# Nanobody mutations against a Tolypothrix bouteillei methyltransferase family protein

The target is a methyltransferase family protein from Tolypothrix bouteillei, possibly a single domain of it.

Target sequence: MENQSRTPSPALFLSTVNAYQRTAAIKAAIELDVFTAIGSGVEEATSLAQKCQTSERGMRILCDYLAIAGFLIKEAGGYKLTPDSAMFLVPSSKAYVGSTIEFILSPSITNAFDNLSTAVRQGNCNVSYRNPGARASSVGQVC

Starting nanobody, numbered sequentially rather than by an antibody scheme: DVQLQASGGGSVQAGGSLRLSCVASQNISDMFFVGWYRQVPGSQRERVALIVLENAYYAGSVEGRFTISRDNAKNSIYLQMNNLKPEDSAVYYCRAQSYGDYWGQGTQVTVSS

Folding the sequences together gives this model.
């Protein structure tokens, strides 16, 4: 390929192994009702901490991370929702999807992935995939 | 706006199989979530299987036995249920969600021991 001259980089690996931090942050924000509080007009870290019953330092760290991750906009004076977060992560929205984390990030699902190497060795694991846009999708297991 | 029609339920002996179907009244290819839920009378509706974009997720109690799929050309969502157990008996509801949230009317599955 014409881009073969590009120097190899660990970036895909490092971004992949760090992705759990984004998952943990969004899970915490939903559990603490942070999007709800910002959507109701509470925008500063001190006020958010009081509303959500957290430490101010913890709330500021969480919301700063959410802004870096693209879920919030940080401005002078506090935090605002992005259009995506307002549409999908505030429970009063008809398009709210935040409750999905109760299933996808439940211990019963996440624990299954904690032992994936063992499952692969023993032949009792599952890998799902789809062939989008072609025809009926299939979901298979890899053992 | 989107109507979901669930079907395929019925009575079956333990160890048997059923395939549930859910037909949408319009295109569902842009749905962020499609899935199947179940409810036993007196209990809350629980998630059974979900397709989120391109990934399928299953409740631990059905993992390895149930397979969710969808066919966008037929506007349909399916649940293949194998090795059925009496505890799988419930009303099964399909769901499709994007900017709106749509539910099927339910189909009864009864598994006798």
């Amino acid at each position: 390929m014409e881009n073969q001259s590009r120097t190899p980089s660990p970036a895909l690996f490092l971004s992949t192994v760090n992705a759990y931090q984004r998952t943990a942050a969004i899970k915490a924000a939903i559990e603490l009702d942070v999007f709800t509080a910002i959507g109701s007009g509470v925008e500063e870290a001190t006020s958010l901490a009081q509303k959500c019953q957290t430490s101010e330092r913890g709330m500021r760290i969480l919301c700063d991370y959410l802004a870096i991750a693209g879920f919030l906009i940080k401005e002078a004076g506090g935090y605002k929702l992005t259009p995506d977060s307002a549409m999908f992560l505030v429970p009063s929205s008809k398009a709210y999807v935040g409750s999905t984390i109760e299933f996808i990030l439940s211990p019963s699902i996440t624990n299954a992935f904690d032992n994936l190497s063992t499952a692969v060795r023993q032949g009792n694991c599952n890998v799902s995939y789809r062939n989008p846009g072609a025809r009926a999708s299939s979901v298979g297991q890899v053992c | 706006d989107v109507q979901l029609q669930a079907s395929g339920g019925g009575s079956v002996q333990a160890g048997g199989s059923l395939r549930l179907s859910c037909v949408a009244s319009q295109n569902i290819s842009d749905m962020f979530f499609v899935g199947w839920y179940r409810q036993v009378p007196g209990s809350q509706r629980e998630r059974v299987a979900l397709i989120v974009l391109e990934n399928a997720y299953y409740a631990g109690s059905v993992e390895g036995r149930f397979t969710i799929s969808r066919d966008n050309a037929k506007n349909s969502i399916y649940l293949q249920m194998n090795n059925l157990k009496p505890e799988d008996s419930a009303v099964y509801y399909c769901r499709a969600q994007s900017y709106g949230d749509y539910w099927g009317q339910g189909t009864q599955v009864t598994v006798s021991s």

Every structure and outcome below is computed, and none is measured in a laboratory.

1. Is the binder's Ser98Val variant a gain, a loss or neutral for binding, compared with the starting design? Prediction: A large loss. Ser98, in CDR3, only grazes target Phe88 and Ala95, yet with valine the binder has no reliable modelled placement. Such light contacts do not explain the loss, though a branched side chain may disturb the loop. The starting design stays.

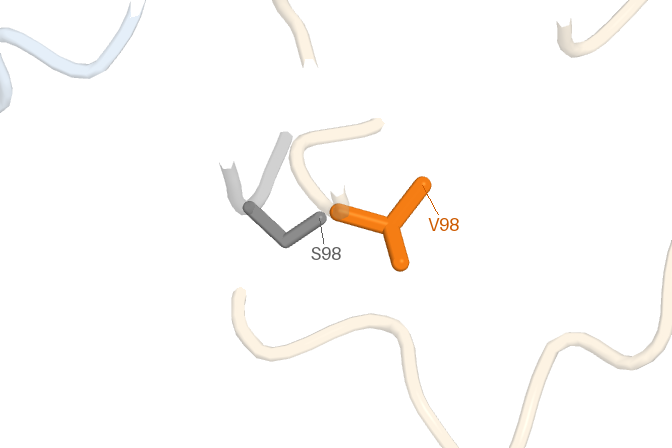
Ser98Val is overlaid on the earlier pose, old side chain gray and new orange, with no target residue (otherwise blue) near enough to draw. These views use one predicted model apiece and draw its polar contacts as dashes; some don't hold up in repeat predictions, and the text doesn't count them.

2. How does the Gln97Met variant fare against the target, compared with the best design so far? Prediction: It fares worse. Gln97, in CDR3, hydrogen-bonds to the backbone of target Tyr96. Methionine has a similar reach but cannot donate a hydrogen bond, which may be why the variant's position on the target becomes uncertain. Gln97 is kept.

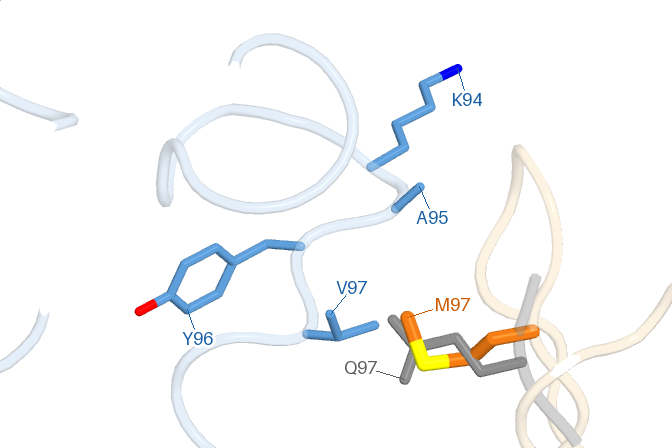
Gln97Met is shown beside target Lys94, Ala95, Tyr96 and Val97.

3. With Tyr57Asp, would the binder hold the target more firmly? Prediction: No, far less firmly. Tyr57, in CDR2, lies against target Phe103, Ile104 and Ile109, a hydrophobic patch on helical surface. The aspartate variant yields no dependable complex, probably because a short, charged side chain covers that patch poorly and is costly to remove from water. The mutation is dropped.

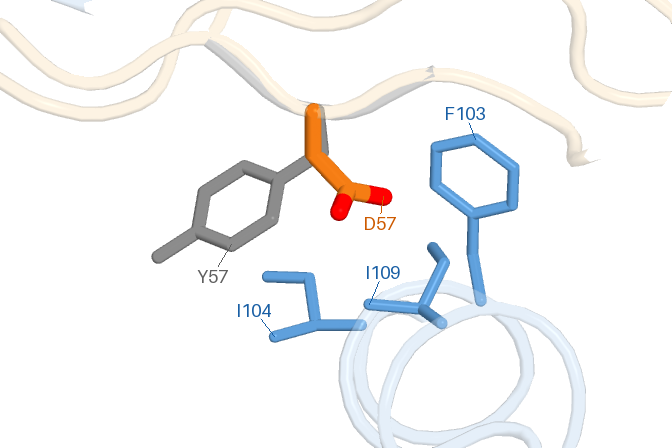
Tyr57Asp is overlaid on the earlier pose with target Phe103, Ile104 and Ile109.

4. Does the Tyr57Phe variant weaken or strengthen the association with the target? Prediction: It weakens it. Phenylalanine retains the ring that meets target Phe103, Ile104 and Ile109, and it costs less than aspartate, but the binding mode is still unclear. The hydroxyl therefore seems to contribute, although the contacts do not show how. Tyr57 remains.

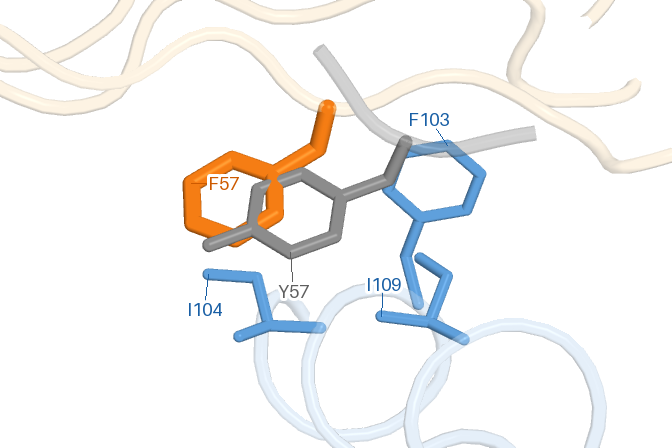
Tyr57Phe appears with target Phe103, Ile104 and Ile109.

5. Does Phe32Gly strengthen binding to the target? Prediction: No, binding gets much weaker. Phe32, in CDR1, rests against target Phe88, and the glycine variant cannot be placed with confidence. Glycine removes the aromatic contact and allows more backbone freedom, either of which could account for the loss. Phe32 is retained.

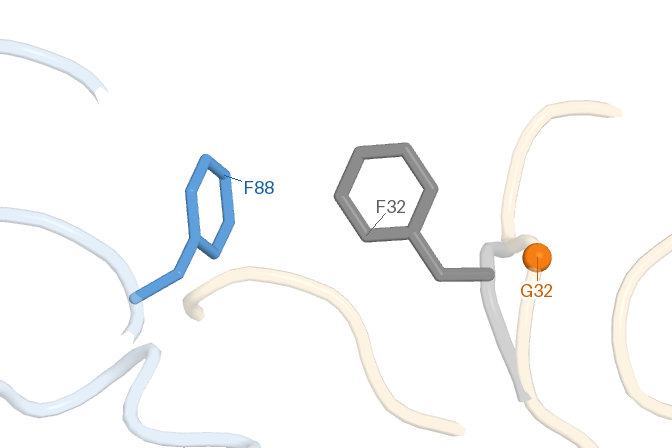
Phe32Gly is overlaid on the earlier pose beside target Phe88.

6. Is the Tyr57Lys variant a gain, a loss or neutral for binding? Prediction: A large loss. With lysine replacing the ring that covers target Phe103, Ile104 and Ile109, no convincing arrangement emerges. A positive charge fails much as a negative one does, suggesting that this patch needs an uncharged partner. The starting design is still the best so far.

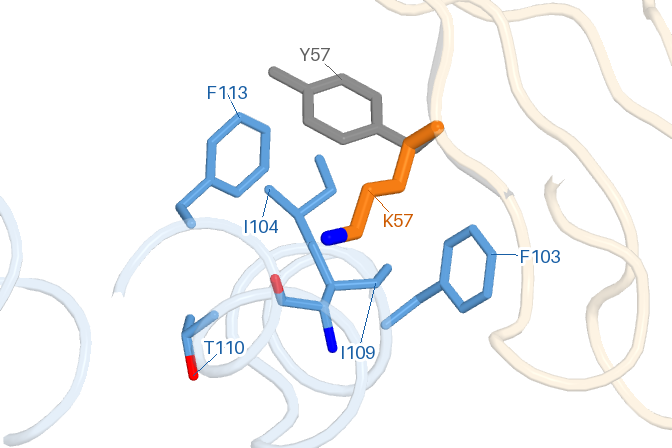
Tyr57Lys is overlaid on the earlier pose with target Phe103, Ile104, Ile109, Thr110 and Phe113.

7. How does the Tyr99Phe variant compare with the best design so far? Prediction: It fares far worse. Tyr99, in CDR3, sits against target Met87 and Phe88, and removing just its hydroxyl leaves the complex poorly defined. A polar tip may matter here, but these packing contacts do not explain so large an effect. Tyr99 stays.

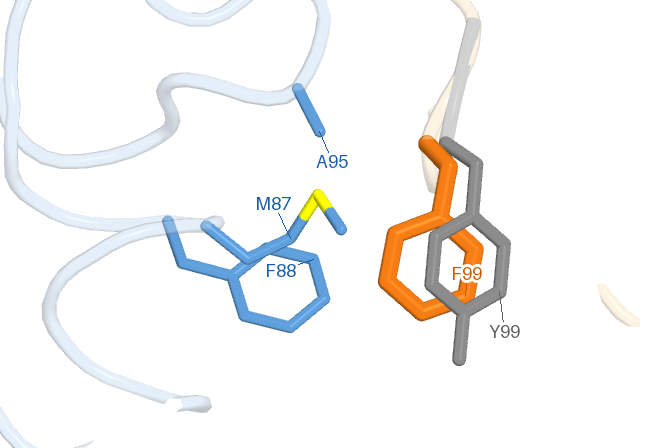
Tyr99Phe is overlaid on the earlier pose with target Met87, Phe88 and Ala95.

8. Would Gln97Asn give the binder a firmer hold on the target? Prediction: No, a looser one. Asparagine keeps an amide like the one that bonds to the backbone of target Tyr96, but it is one carbon shorter, and the variant has no trustworthy placement. Together with the methionine result, this suggests that the position needs both the amide and its reach. The mutation is set aside.

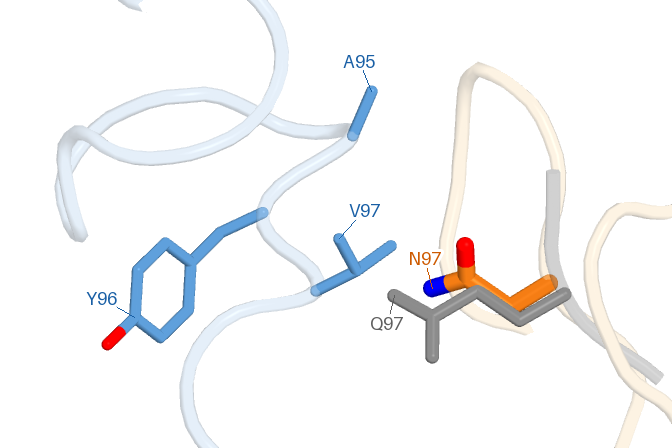
Gln97Asn is shown near target Ala95, Tyr96 and Val97.

9. Does the Ala56Tyr + Tyr58His variant weaken or strengthen the association? Prediction: It strengthens it. In CDR2, Ala56 rests on target Val139, whereas Tyr56 brushes target Ser138, Gln141 and Val142. His58 keeps Tyr58's light contact with target Phe103 and Ile109, and trades target Ser128 for Val139 and Gln141. The binder shifts, so that its framework Arg47 hydrogen-bonds to target Ser99 and its Ala59 meets target Phe103. These indirect gains may explain the result, though neither mutation can be credited alone. Both are carried forward.

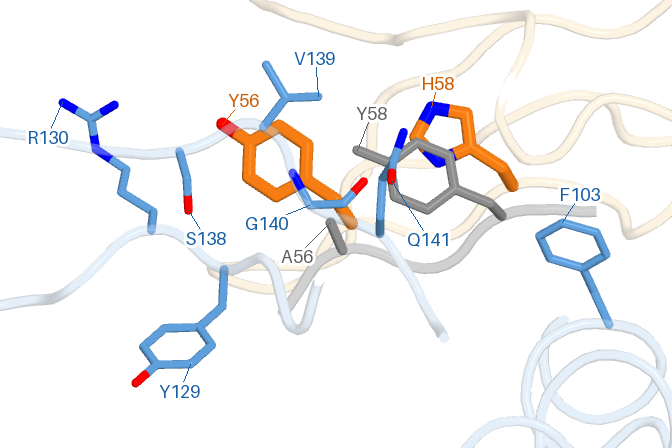
Ala56Tyr + Tyr58His is shown with target Phe103, Tyr129, Arg130 and Ser138 through Gln141.

10. Does His58Ser + Ser98Gln strengthen binding? Prediction: No, binding gets weaker. Ser58 still skims target Phe103 and Ile109 but lacks histidine's light contact with target Val139 and Gln141. Gln98 grazes target Phe88 as well as Ala95. As the binder moves, its Tyr56 meets target Arg130 and its Gln97 bonds to the backbone of target Ala95, while its Phe33 leaves target Val97. The new contacts evidently do not compensate, and the two mutations' effects cannot be separated. Neither is kept.

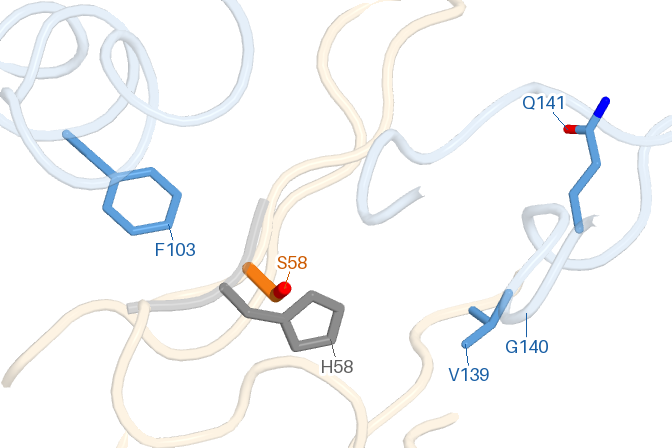
His58Ser appears with target Phe103, Val139, Gly140 and Gln141.

11. Is the Phe33Glu variant a gain, a loss or neutral for binding? Prediction: A gain. Phe33, in CDR1, lies against target Val97, while Glu33 just reaches target Thr100. The binder settles differently, with its Arg47 forming a salt bridge to target Glu102 and its Glu63 contacting target Asn126. A polar side chain may suit the threonine's surroundings, or the benefit may come from the repositioning. Glu33 joins the best design so far.

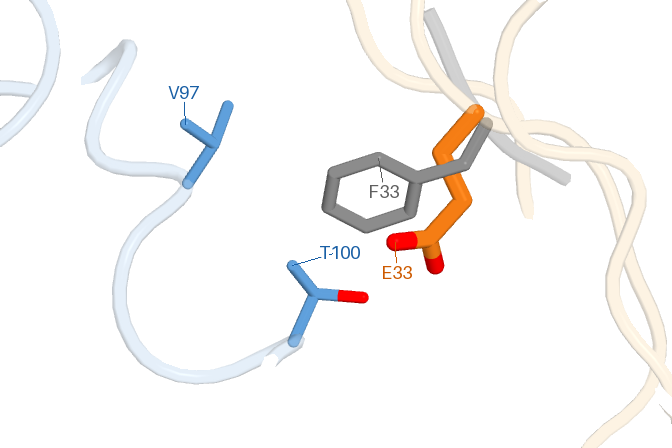
Phe33Glu is shown beside target Val97 and Thr100.

12. How does the Glu54Thr variant fare relative to the best design so far? Prediction: It fares far worse. Glu54, in CDR2, makes only glancing contact with target Tyr129 and Arg130, yet threonine leaves the binder without a credible position. Lost attraction to the positively charged arginine is a possible reason, although no salt bridge is seen. Glu54 is kept.

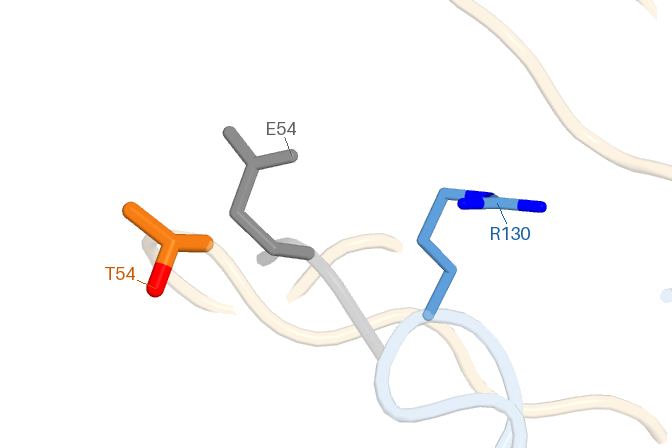
Glu54Thr appears next to target Arg130.

13. With Leu50Ile, would the binder hold the target more firmly? Prediction: Yes, more firmly. Both side chains at this CDR2 position press against target Phe103, but isoleucine branches nearer the backbone, and the binder shifts. Its Arg47 now lies against target Ser99 and Thr100 and hydrogen-bonds to the latter. That closer fit appears to outweigh the loss of both the salt bridge to target Glu102 and binder Tyr57's packing with target Phe103. Ile50 is carried forward.

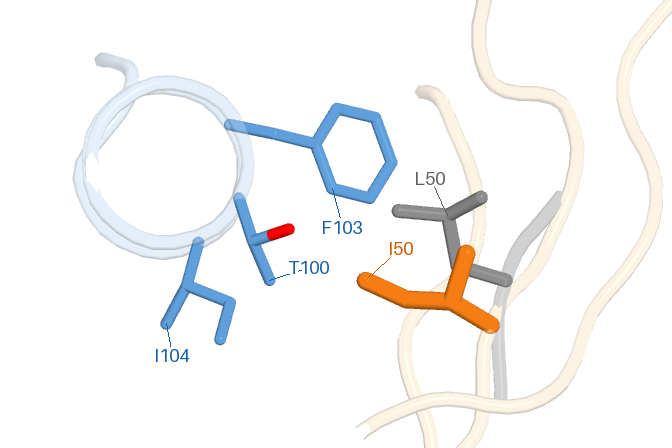
Leu50Ile is shown with target Thr100, Phe103 and Ile104.

14. Does the His58Tyr variant weaken or strengthen the association? Prediction: It does neither. The restored tyrosine, like histidine, only skims target Phe103 and Ile109. Either ring serves in this setting, which hints that Tyr56 matters more in the earlier paired mutation, although the design has since changed elsewhere. The best design so far keeps His58.

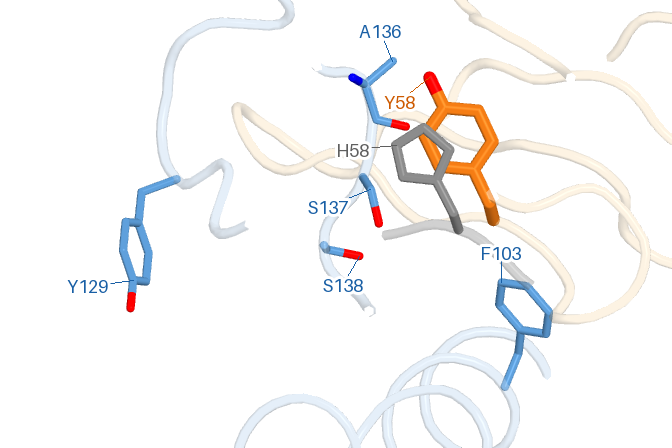
His58Tyr appears with target Phe103, Tyr129, Ala136, Ser137 and Ser138.

15. Does Ile50Val strengthen binding to the target? Prediction: No, binding gets weaker. Valine still contacts target Phe103, but it has one carbon fewer, and the binder moves. Since leucine shares isoleucine's size and valine its branching, the position seems to favor the two features together. Ile50 stays.

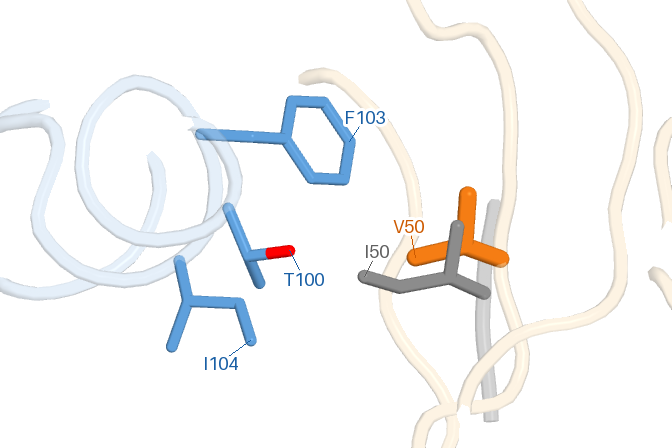
Ile50Val is shown near target Thr100, Phe103 and Ile104.

16. Is the Tyr99Glu variant a gain, a loss or neutral for binding? Prediction: A loss. Tyr99 rests on target Phe88, whereas Glu99 lies against target Met87. Binder Phe32 also leaves Phe88 for target Val97 and Thr100, and binder Gln97 loses its bond to the backbone of target Tyr96. With phenylalanine also failing here, the whole tyrosine side chain appears to support this group of contacts. The mutation is dropped.

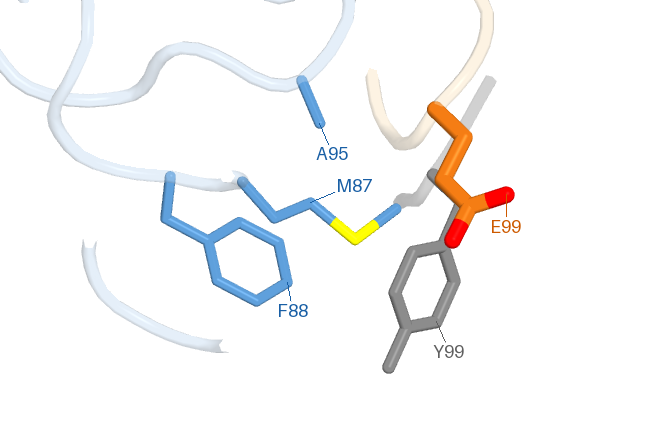
Tyr99Glu appears beside target Met87, Phe88 and Ala95.

17. How does the Val52Ile + Ala59Pro variant compare with the best design so far? Prediction: It fares far worse. In CDR2, Val52 fits against target Ile104 and Ala59 against target Phe103, and with both changed the binding mode is unresolved. Isoleucine may crowd a snug contact, or proline may distort the backbone, but neither is tested alone. Both are discarded.

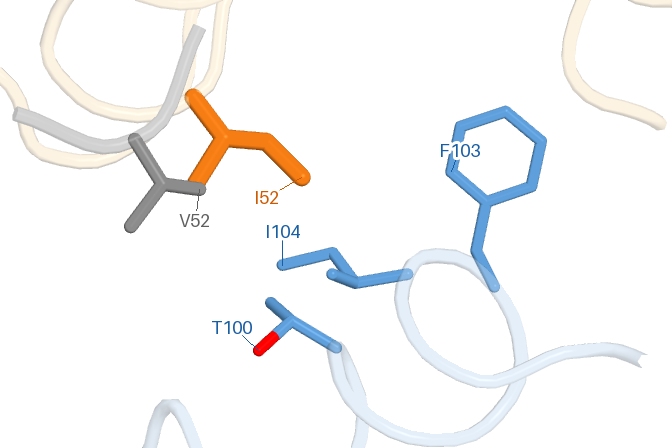
Val52Ile is shown with target Thr100, Phe103 and Ile104.

18. Would Tyr57Glu give the binder a firmer hold on the target? Prediction: No, a far looser one. Tyr57 now covers target Ile104 and Ile109, and the glutamate variant gives no reliable complex. Like aspartate and lysine, glutamate probably fails because it offers a charge to a hydrophobic surface. Tyr57 is retained.

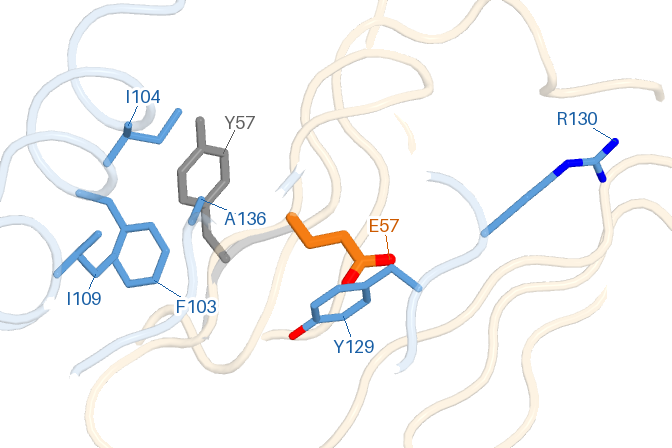
Tyr57Glu is overlaid on the earlier pose with target Phe103, Ile104, Ile109, Tyr129, Arg130 and Ala136.

The best design overall is variant 13, which carries Phe33Glu + Leu50Ile + Ala56Tyr + Tyr58His. It is predicted to bind far better than the starting design, and its interface is modelled with confidence.

Final sequence: DVQLQASGGGSVQAGGSLRLSCVASQNISDMFEVGWYRQVPGSQRERVAIIVLENYYHAGSVEGRFTISRDNAKNSIYLQMNNLKPEDSAVYYCRAQSYGDYWGQGTQVTVSS

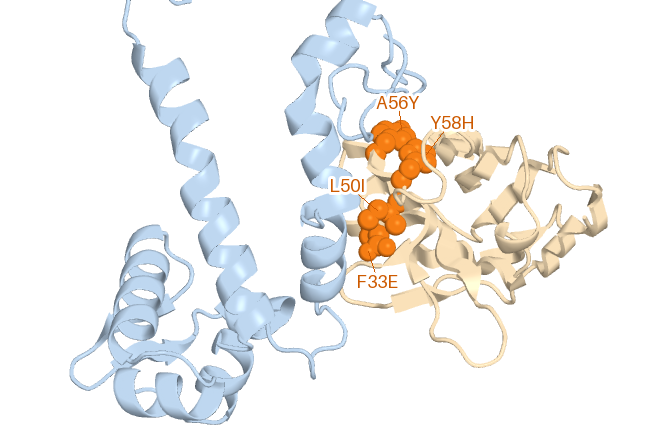
The final complex shows the target in pale blue and the binder in pale orange, with side chains that differ from the start as orange spheres.

The predictions favor a binder that covers two hydrophobic areas of the target and hydrogen-bonds to the stretch between them. Target Phe88 takes aromatic partners, binder Phe32 and Tyr99. Target Phe103, Ile104 and Ile109 take closely fitted, uncharged side chains: isoleucine at binder position 50, valine at 52, tyrosine at 57 and alanine at 59.

The polar contacts call for side chains with reach. In the final model, binder Gln97 bonds to the backbone of target Lys94 and Tyr96, binder Arg47 to target Ser99 and Thr100, and binder Glu33 to target Thr100. Tyr56 is favored alongside either histidine or tyrosine at binder position 58.

In the binder, the predictions argue against a charge at 57, glutamate at 99, removing the hydroxyl from either of those tyrosines, stripping the ring from 32, shortening 50 or 97, taking the amide from 97, and combining Ile52 with Pro59. They also favor keeping Glu54 and Ser98, where light contact does not mean that a residue is free to change.